Designing a minibinder for a DUF4440 domain-containing protein

How does a small protein grip a surface where charged, polar and nonpolar groups lie side by side? This site on a DUF4440 domain-containing protein from Sphingomonadales combines a largely polar helix with neighbouring strands. A binder has to cover exposed hydrocarbon while giving partners to the polar groups that it takes out of water. All structures and binding outcomes described here are computed, and none comes from an experiment.

Target sequence: MDQFIARIETLEHQLMRAWMVRDRKAMRGLLSRDFIFHLAGGKGAILDRPSWLDAASGRFKLEAYRFGDVYARQLGRTAVFVAPIALEMKMGPLEWTGEFRLTDVWQKGRVRRSWNLVERVLARPESDEDMPAAIRDLQLWR

Starting binder: MSSEEFRDFMEEQKERLRDVLRSGKSDSEKAKELRQIIEDLIDFARRHWLNSSGNDLWVDFLDEVYSEYERAEKRSGGSSDYDFDDDD

Predicted structure:
Amino acid sequence: MDQFIARIETLEHQLMRAWMVRDRKAMRGLLSRDFIFHLAGGKGAILDRPSWLDAASGRFKLEAYRFGDVYARQLGRTAVFVAPIALEMKMGPLEWTGEFRLTDVWQKGRVRRSWNLVERVLARPESDEDMPAAIRDLQLWR
Amino acid sequence: MSSEEFRDFMEEQKERLRDVLRSGKSDSEKAKELRQIIEDLIDFARRHWLNSSGNDLWVDFLDEVYSEYERAEKRSGGSSDYDFDDDD
Repeated sequence: MDQFIARIETLEHQLMRAWMVRDRKAMRGLLSRDFIFHLAGGKGAILDRPSWLDAASGRFKLEAYRFGDVYARQLGRTAVFVAPIALEMKMGPLEWTGEFRLTDVWQKGRVRRSWNLVERVLARPESDEDMPAAIRDLQLWR
Repeated sequence: MSSEEFRDFMEEQKERLRDVLRSGKSDSEKAKELRQIIEDLIDFARRHWLNSSGNDLWVDFLDEVYSEYERAEKRSGGSSDYDFDDDD
């Protein structure tokens, strides 16, 4: 495992734990000041940092999670993390359990040198499996 | 996974960490072994749901091993978080 990937994945787990135990302060420390959460697909949804922190420390509950195979790359001070993720989430009577796709963009500060999450995109999986398979067949590195 | 299997795994990894830290190995060799522990912890998380009953212990331990890894890397003259800076 690449040292960079291990670092980013550690931060990912720290953030998921902070959400799971509803630790607002810990989440705030990991999120950039301009952090945006996207729920992709359908009509979608966007939460800014205050909205996310309020929801995640309150009604938007994470009960369990599991990452699948991770793709991560570093572009200078920017890191992109992409992974399938199984999630069990609740909001009052509403429940969502299943497989999702997570794309996280982290940015490293120039002074503090800490990574902060700038953007999180959570998406439901595609139902059309023949297109993803066809696209994977175009990969030249395999 | 049973709580017993989780407890056994964690105890094994904690002993593994202690063995590395007590060893007379070079900082470079320690960093390599600590990295392997990190990889095994992360691989464990790929196979199992993480929920509130076990998540705190696992994440806290992962943090501890990663801190020891960074320390060993820095003392060996290796590069860690500083190598992620853009220098194009």

At the start, binder helix 3 lies along the target helix from Gln3 to Arg17, and binder helix 2 meets target Met1 and Glu9. The loop between these binder helices runs beside the strand carrying target Ala64 and Tyr65, while the binder's acidic tail reaches target Lys108. Each step makes a mutation in the running best, which is initially this starting design, and is judged against it.

1. Trp49Phe, in the connecting loop, leaves predicted affinity about the same. The tryptophan rests against target Ala64, Tyr65, Ala86 and Leu87, and phenylalanine covers a similar patch, exchanging Leu87 for Arg66. Binder Arg46 loses its hold on target Gly68, and binder Asn51 leaves target Ala64. A smaller aromatic ring seems adequate but brings no advantage, so Trp49 stays.

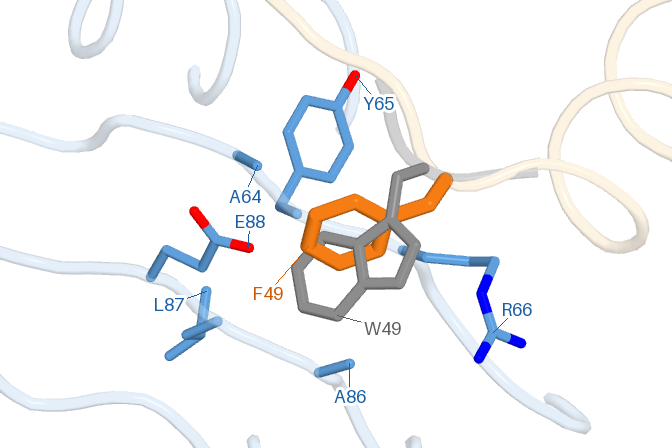
Trp49Phe beside target Ala64, Tyr65, Arg66, Ala86 and Leu87, with the old side chain gray, the new one orange and target residues blue. Here and below, any dashes link polar atoms that lie close in one sampled model; the text counts only contacts that most of the models share.

2. Arg35Gln, in helix 2, performs on a par with the running best in silico. Arginine donates a hydrogen bond to the backbone of target Met1 and lies against Asp2 and Gln3. Glutamine keeps only the Gln3 contact, and binder Asn51 again leaves target Ala64. The arginine's extra reach appears to matter little, though Arg35 is retained.

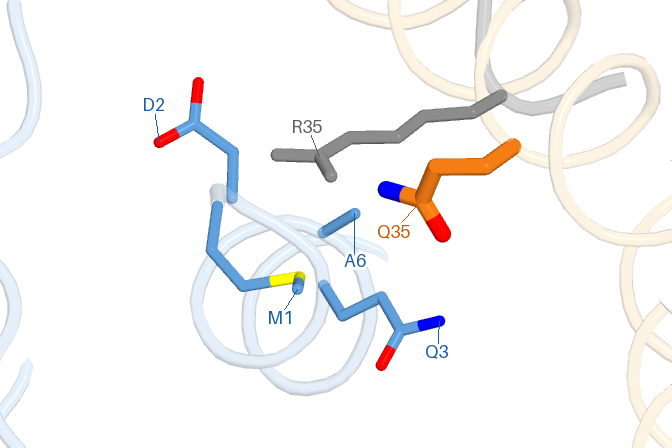
Arg35Gln with target Met1, Asp2, Gln3 and Ala6.

3. Tyr82His, in the tail, is expected to make little difference to affinity. Tyrosine only grazes target Arg113, and histidine finds no lasting partner. With so little contact to lose, the choice of ring probably has little bearing on the interface. The mutation is set aside.

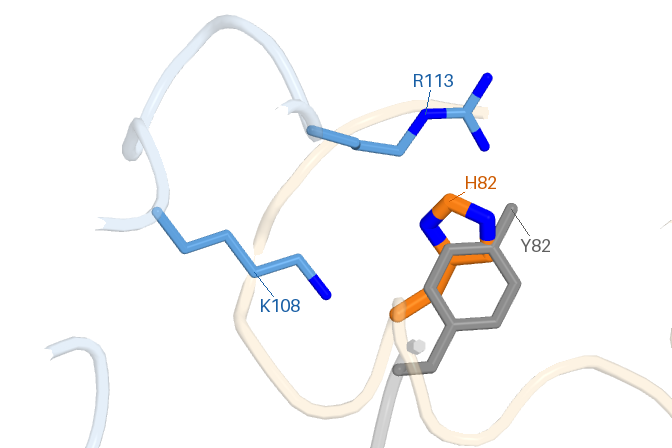
Tyr82His with target Lys108 and Arg113.

4. Tyr82Asp also comes out level in silico. Aspartate brushes target Lys108 as well as Arg113, but forms no salt bridge with either. Placing a negative charge loosely near positive ones is apparently not enough in an already acidic tail, and Tyr82 remains.

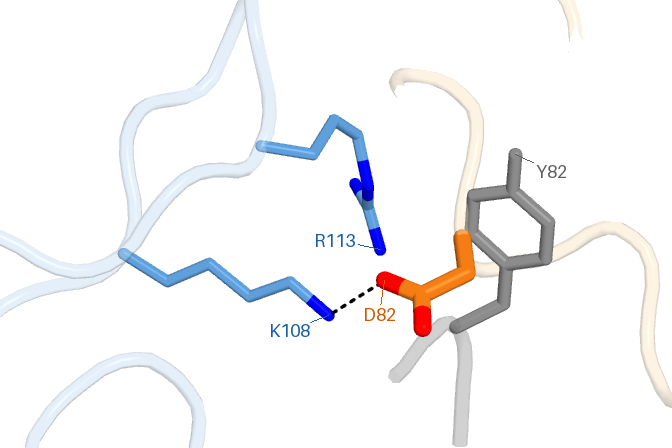
Tyr82Asp with target Lys108 and Arg113.

5. With Arg35Lys in helix 2, predicted affinity is essentially unchanged. Lysine preserves the positive charge, but its modelled placement is too uncertain to say whether it inherits arginine's contacts with target Met1, Asp2 and Gln3. The contacts therefore cannot explain this result, and the running best keeps arginine.

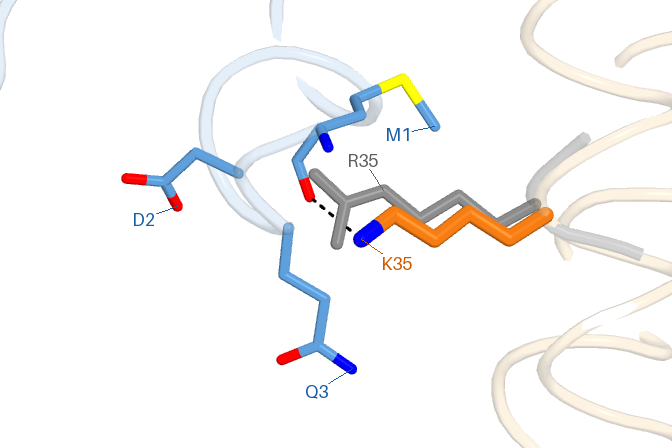
Arg35Lys with target Met1, Asp2 and Gln3.

6. Phe84Met, in the tail, neither outperforms nor underperforms in silico. The phenylalanine leans on target Phe4, whereas the more flexible methionine settles nowhere on the target. Binder Arg46 also loses its close packing with target Gly68. The aromatic pairing seems dispensable, and the starting design remains the running best.

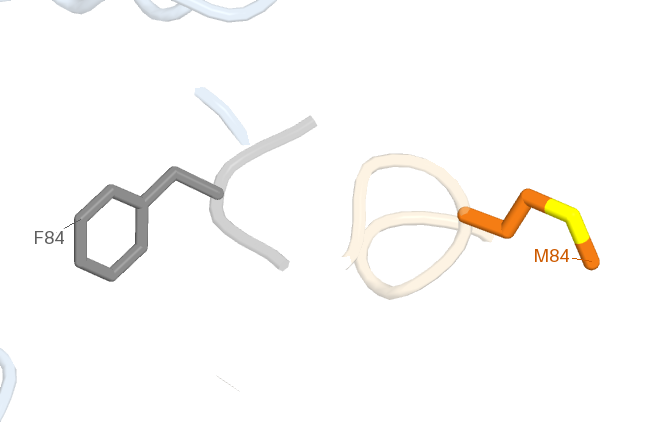
Phe84Met, with the old binder overlaid on the new pose and no target residue near enough to draw.

7. Asn51Arg, in the connecting loop, is expected to enhance affinity. Asparagine touches target Ala64; arginine keeps that contact and adds a salt bridge to target Glu88. Its long side chain can cross a small nonpolar residue and still deliver a positive charge to a carboxylate, which plausibly explains the gain. The improvement comes even though binder Arg35 loses its hydrogen bond to target Met1, and binder Arg46 its hydrogen bond and packing with target Gly68. Arg51 is carried forward in the new running best.

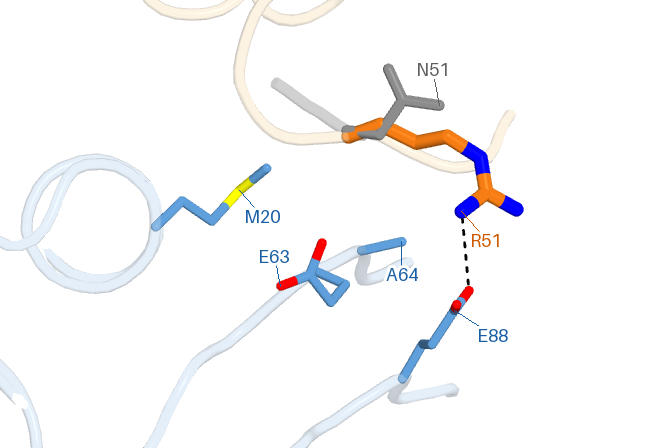
Asn51Arg with target Met20, Glu63, Ala64 and Glu88.

8. Leu50Tyr, at the adjacent loop position, underperforms in silico. Leucine nestles against target Tyr65, and their backbones share a hydrogen bond. The tyrosine variant cannot be placed reliably, so its contacts are unknown. One possibility is that the larger, rigid ring crowds the strand and disturbs the backbone pairing, which needs a close approach. Leu50 is kept.

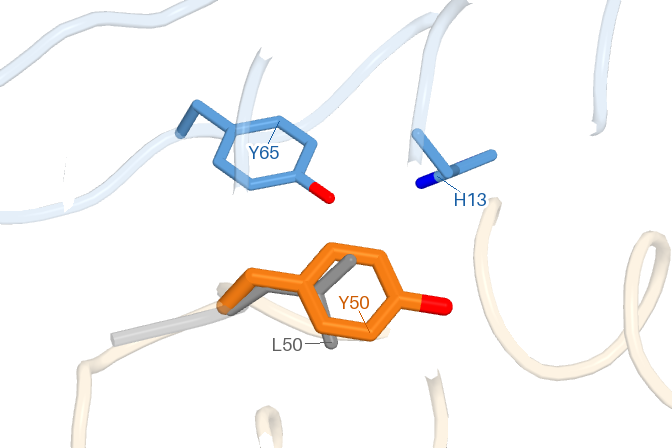
Leu50Tyr with target His13 and Tyr65.

9. Asp87Asn, in the tail, has no clear effect on predicted affinity. In the running best, this aspartate lies against target Arg113 and forms a salt bridge with it. The neutral amide gives that up and merely skims target Gly76, while binder Tyr69 gains a hydrogen bond to target Gln3. Either these changes offset each other or an ion pair near a mobile chain end is worth little. Asp87 stays.

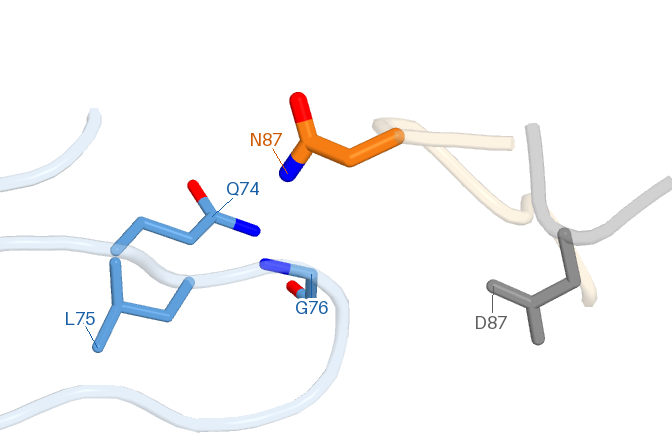
Asp87Asn with target Gln74, Leu75 and Gly76, the old binder overlaid on the new pose.

10. Arg46Lys, in helix 2, roughly matches the running best in silico. Arginine pairs with target Glu9 and touches Val70, while lysine pairs with target Asp69 instead. Hydrogen bonds also appear from binder Asn55 to target Tyr65 and from binder Tyr69 to target Gln3. This acidic region seems to accommodate either positive side chain, and the mutation is not adopted.

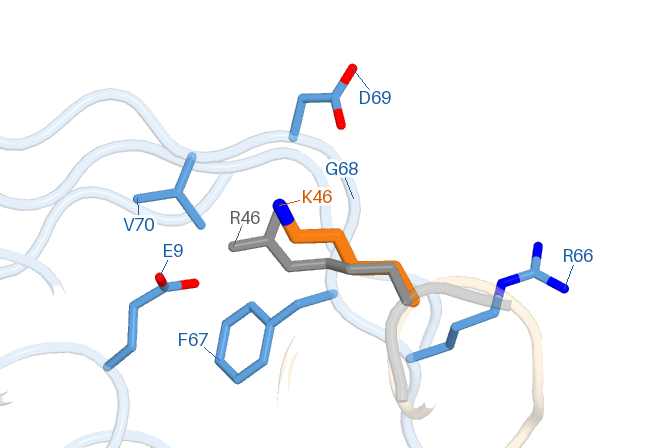
Arg46Lys with target Glu9, Gly68, Asp69 and Val70.

11. For Ser52Ile, in the connecting loop, expected affinity holds steady. Serine contacts target Met20 and makes a main-chain hydrogen bond with target Glu63. Isoleucine keeps the Met20 contact without that bond, and binder Tyr69 gains a hydrogen bond to target Gln3. The added hydrocarbon reaches no new target residue, which may be why it offers no net benefit. Ser52 remains.

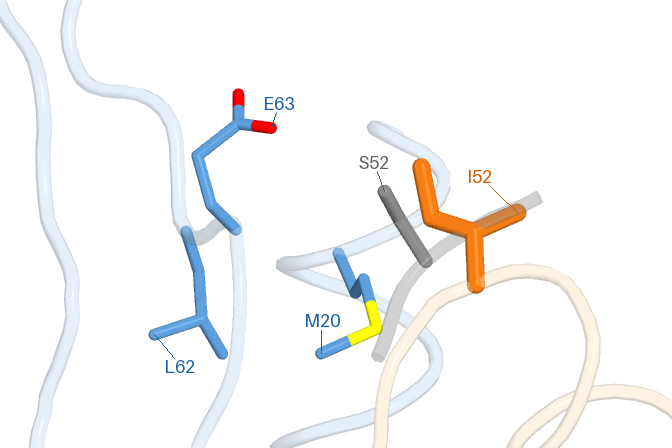
Ser52Ile with target Met20, Leu62 and Glu63.

12. Ala45Val, in helix 2, is about neutral in silico. Alanine sits at the very edge of contact with target Arg66, and valine is similarly marginal with target His13. Nearby, binder Arg47 gains a backbone hydrogen bond with target Phe67 and a salt bridge with target Asp69. The contacts do not explain why these additions bring no advantage, and Ala45 is retained.

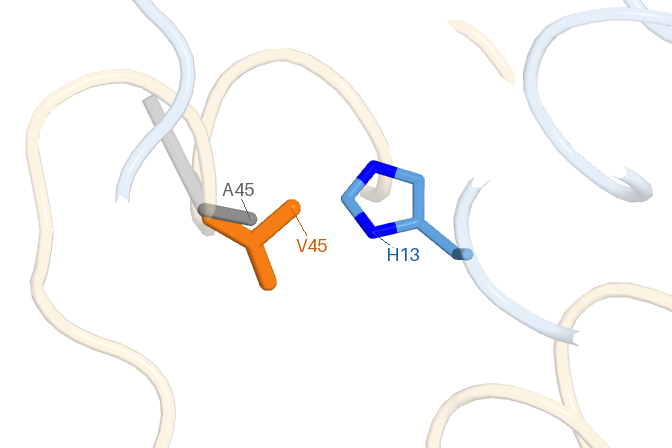
Ala45Val with target His13.

13. Asn55Val, in helix 3, is expected to enhance affinity greatly. Asparagine has no persistent contact with the target, whereas valine fits against target Arg17 and Met20. Methionine and the methylene stem of arginine both offer nonpolar surface, so a compact hydrophobic side chain probably suits this spot better than a well-hydrated amide. Other changes may contribute: binder Arg35 recovers its hydrogen bond to target Met1, and binder Arg46 gains hydrogen bonds with target Arg66 and Gly68 while leaving Val70. Val55 joins Arg51 in the running best.

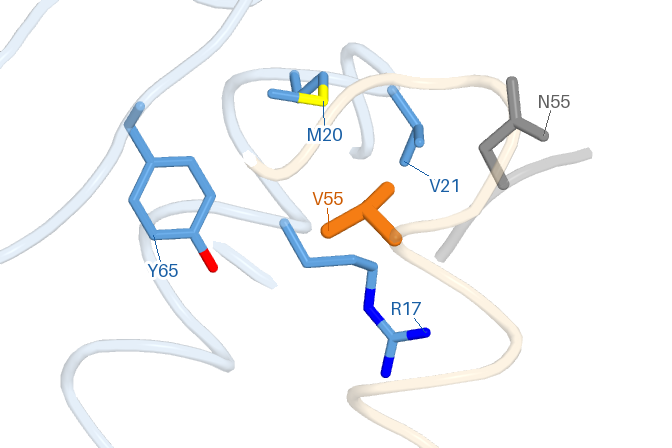
Asn55Val with target Arg17, Met20, Val21 and Tyr65, the old binder overlaid on the new pose.

14. Ile42Thr, in helix 2, scarcely shifts predicted affinity. Isoleucine touches target Met1 and Glu9, and the smaller, more polar threonine touches only Glu9. Binder Glu39 also lets go of target Met1, and binder Arg46 loses its backbone hydrogen bond to target Arg66. As in step 2, contacts with the target's amino terminus appear to count for little. Ile42 stays.

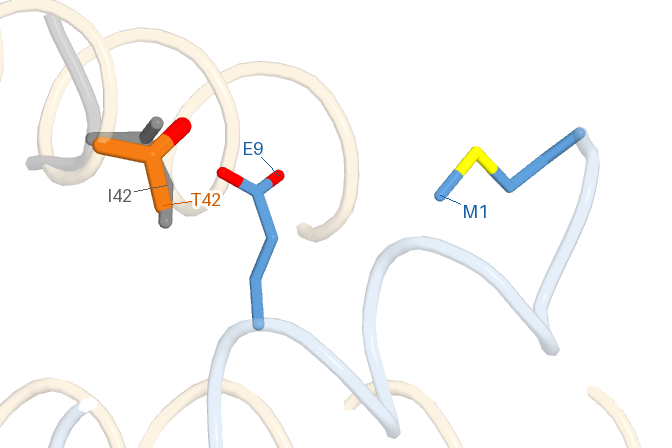
Ile42Thr with target Met1 and Glu9.

15. Tyr66Ala, in helix 3, performs much like the running best in silico. The tyrosine ring covers target Ala6 and Arg7, and alanine maintains neither contact. Binder Tyr82 also parts from target Phe4, which it touches in the running best. Even a large side chain at the interface can apparently contribute little overall, although removing it gains nothing and Tyr66 is kept.

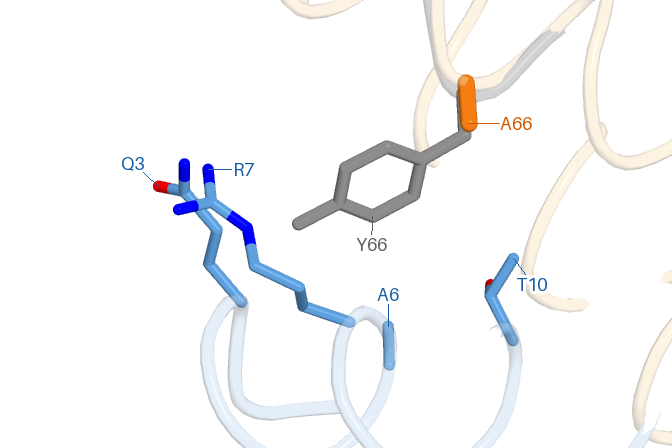
Tyr66Ala with target Gln3, Ala6, Arg7 and Thr10.

16. Phe84Ser, in the tail, leaves expected affinity about where it is. By now the phenylalanine makes only glancing contact with target Arg77, and serine has no regular partner. The contact between binder Tyr82 and target Phe4 disappears too. Together with step 6, this suggests that position 84 does not need an aromatic ring. The running best is unchanged.

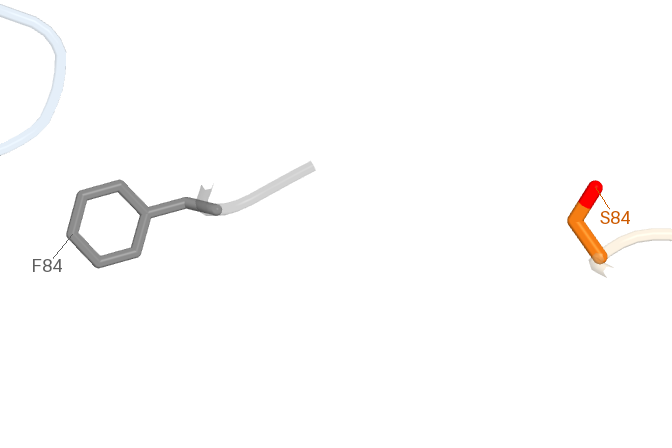
Phe84Ser, with the old binder overlaid on the new pose and no target residue within drawing range.

17. Asp86Tyr, also in the tail, amounts to a tie in silico. Aspartate only just reaches target Arg113, tyrosine forms no stable contact, and binder Tyr82 again leaves target Phe4. A bulky ring presumably helps only where it has a surface to settle on, and Asp86 is retained.

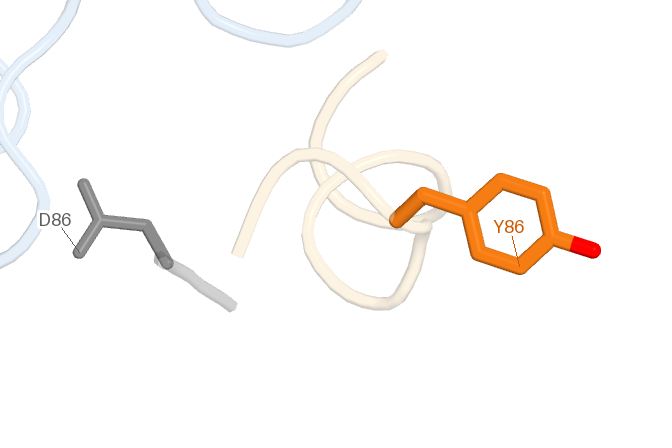
Asp86Tyr, with the old binder overlaid on the new pose and no target residue close enough to show.

18. Trp58Phe, in helix 3, is predicted to bind about as well as the running best. Both rings lie against target His13, so the smaller one seems sufficient for that contact. Binder Arg46 loses its hydrogen bonds to target Arg66 and Gly68, and binder Tyr82 its contact with target Phe4, without evident cost. Trp58 stays.

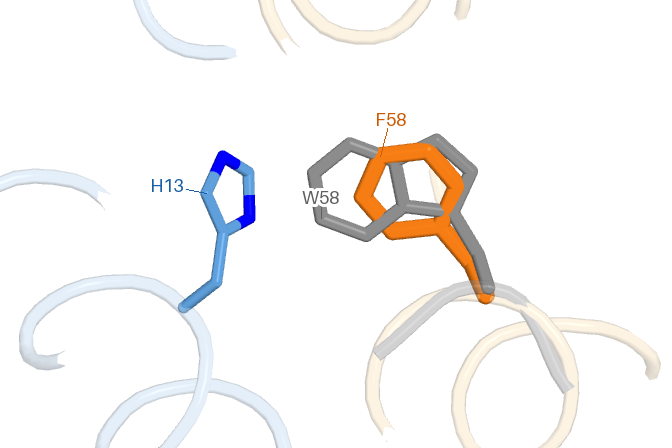
Trp58Phe with target His13.

The best design overall carries Asn51Arg and Asn55Val. It outperforms the starting binder by a wide margin in silico, and its interface is modelled with confidence.

Final binder: MSSEEFRDFMEEQKERLRDVLRSGKSDSEKAKELRQIIEDLIDFARRHWLRSSGVDLWVDFLDEVYSEYERAEKRSGGSSDYDFDDDD

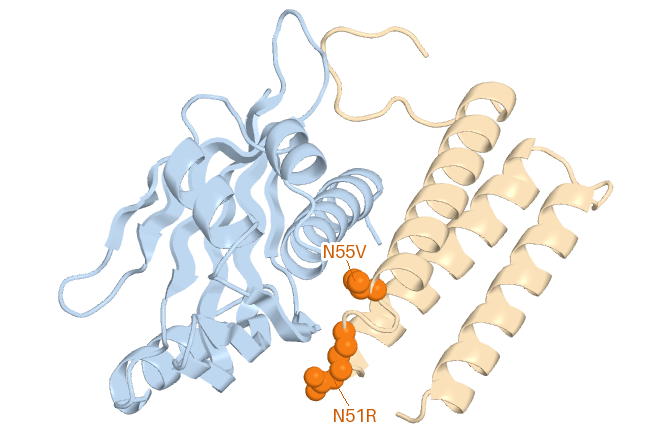
The final complex, with the target pale blue, the binder pale orange, and the side chains introduced by Asn51Arg and Asn55Val as orange spheres.

What does this target want from a binder? The predictions are most sensitive around the connecting loop and the beginning of helix 3. They favor a compact nonpolar side chain at binder position 55, against target Arg17 and Met20, and a long positive one at position 51, reaching past target Ala64 to Glu88. At position 50, where the backbone pairs with target Tyr65, they favor keeping leucine and avoiding tyrosine, which is expected to reduce affinity.

Around this core, the predictions accept tryptophan or phenylalanine at binder position 49, over the target strands, and at position 58, beside target His13. They accept arginine or lysine at position 46, near target Glu9 and Asp69. In the final model, binder Asp56 and Asp60 form salt bridges with target Arg17, and binder Glu70 with target Arg7, while binder Val59, Leu62 and Asp63 line the target helix. These positions are never mutated, so their importance is untested.

The predictions give little reason to concentrate on the tail, on binder position 66 or on contacts with the target's amino terminus, where the mutations tried make no clear difference. They favor preserving the loop's backbone pairing and matching the side chains around it to the target, hydrocarbon to hydrocarbon and charge to opposite charge.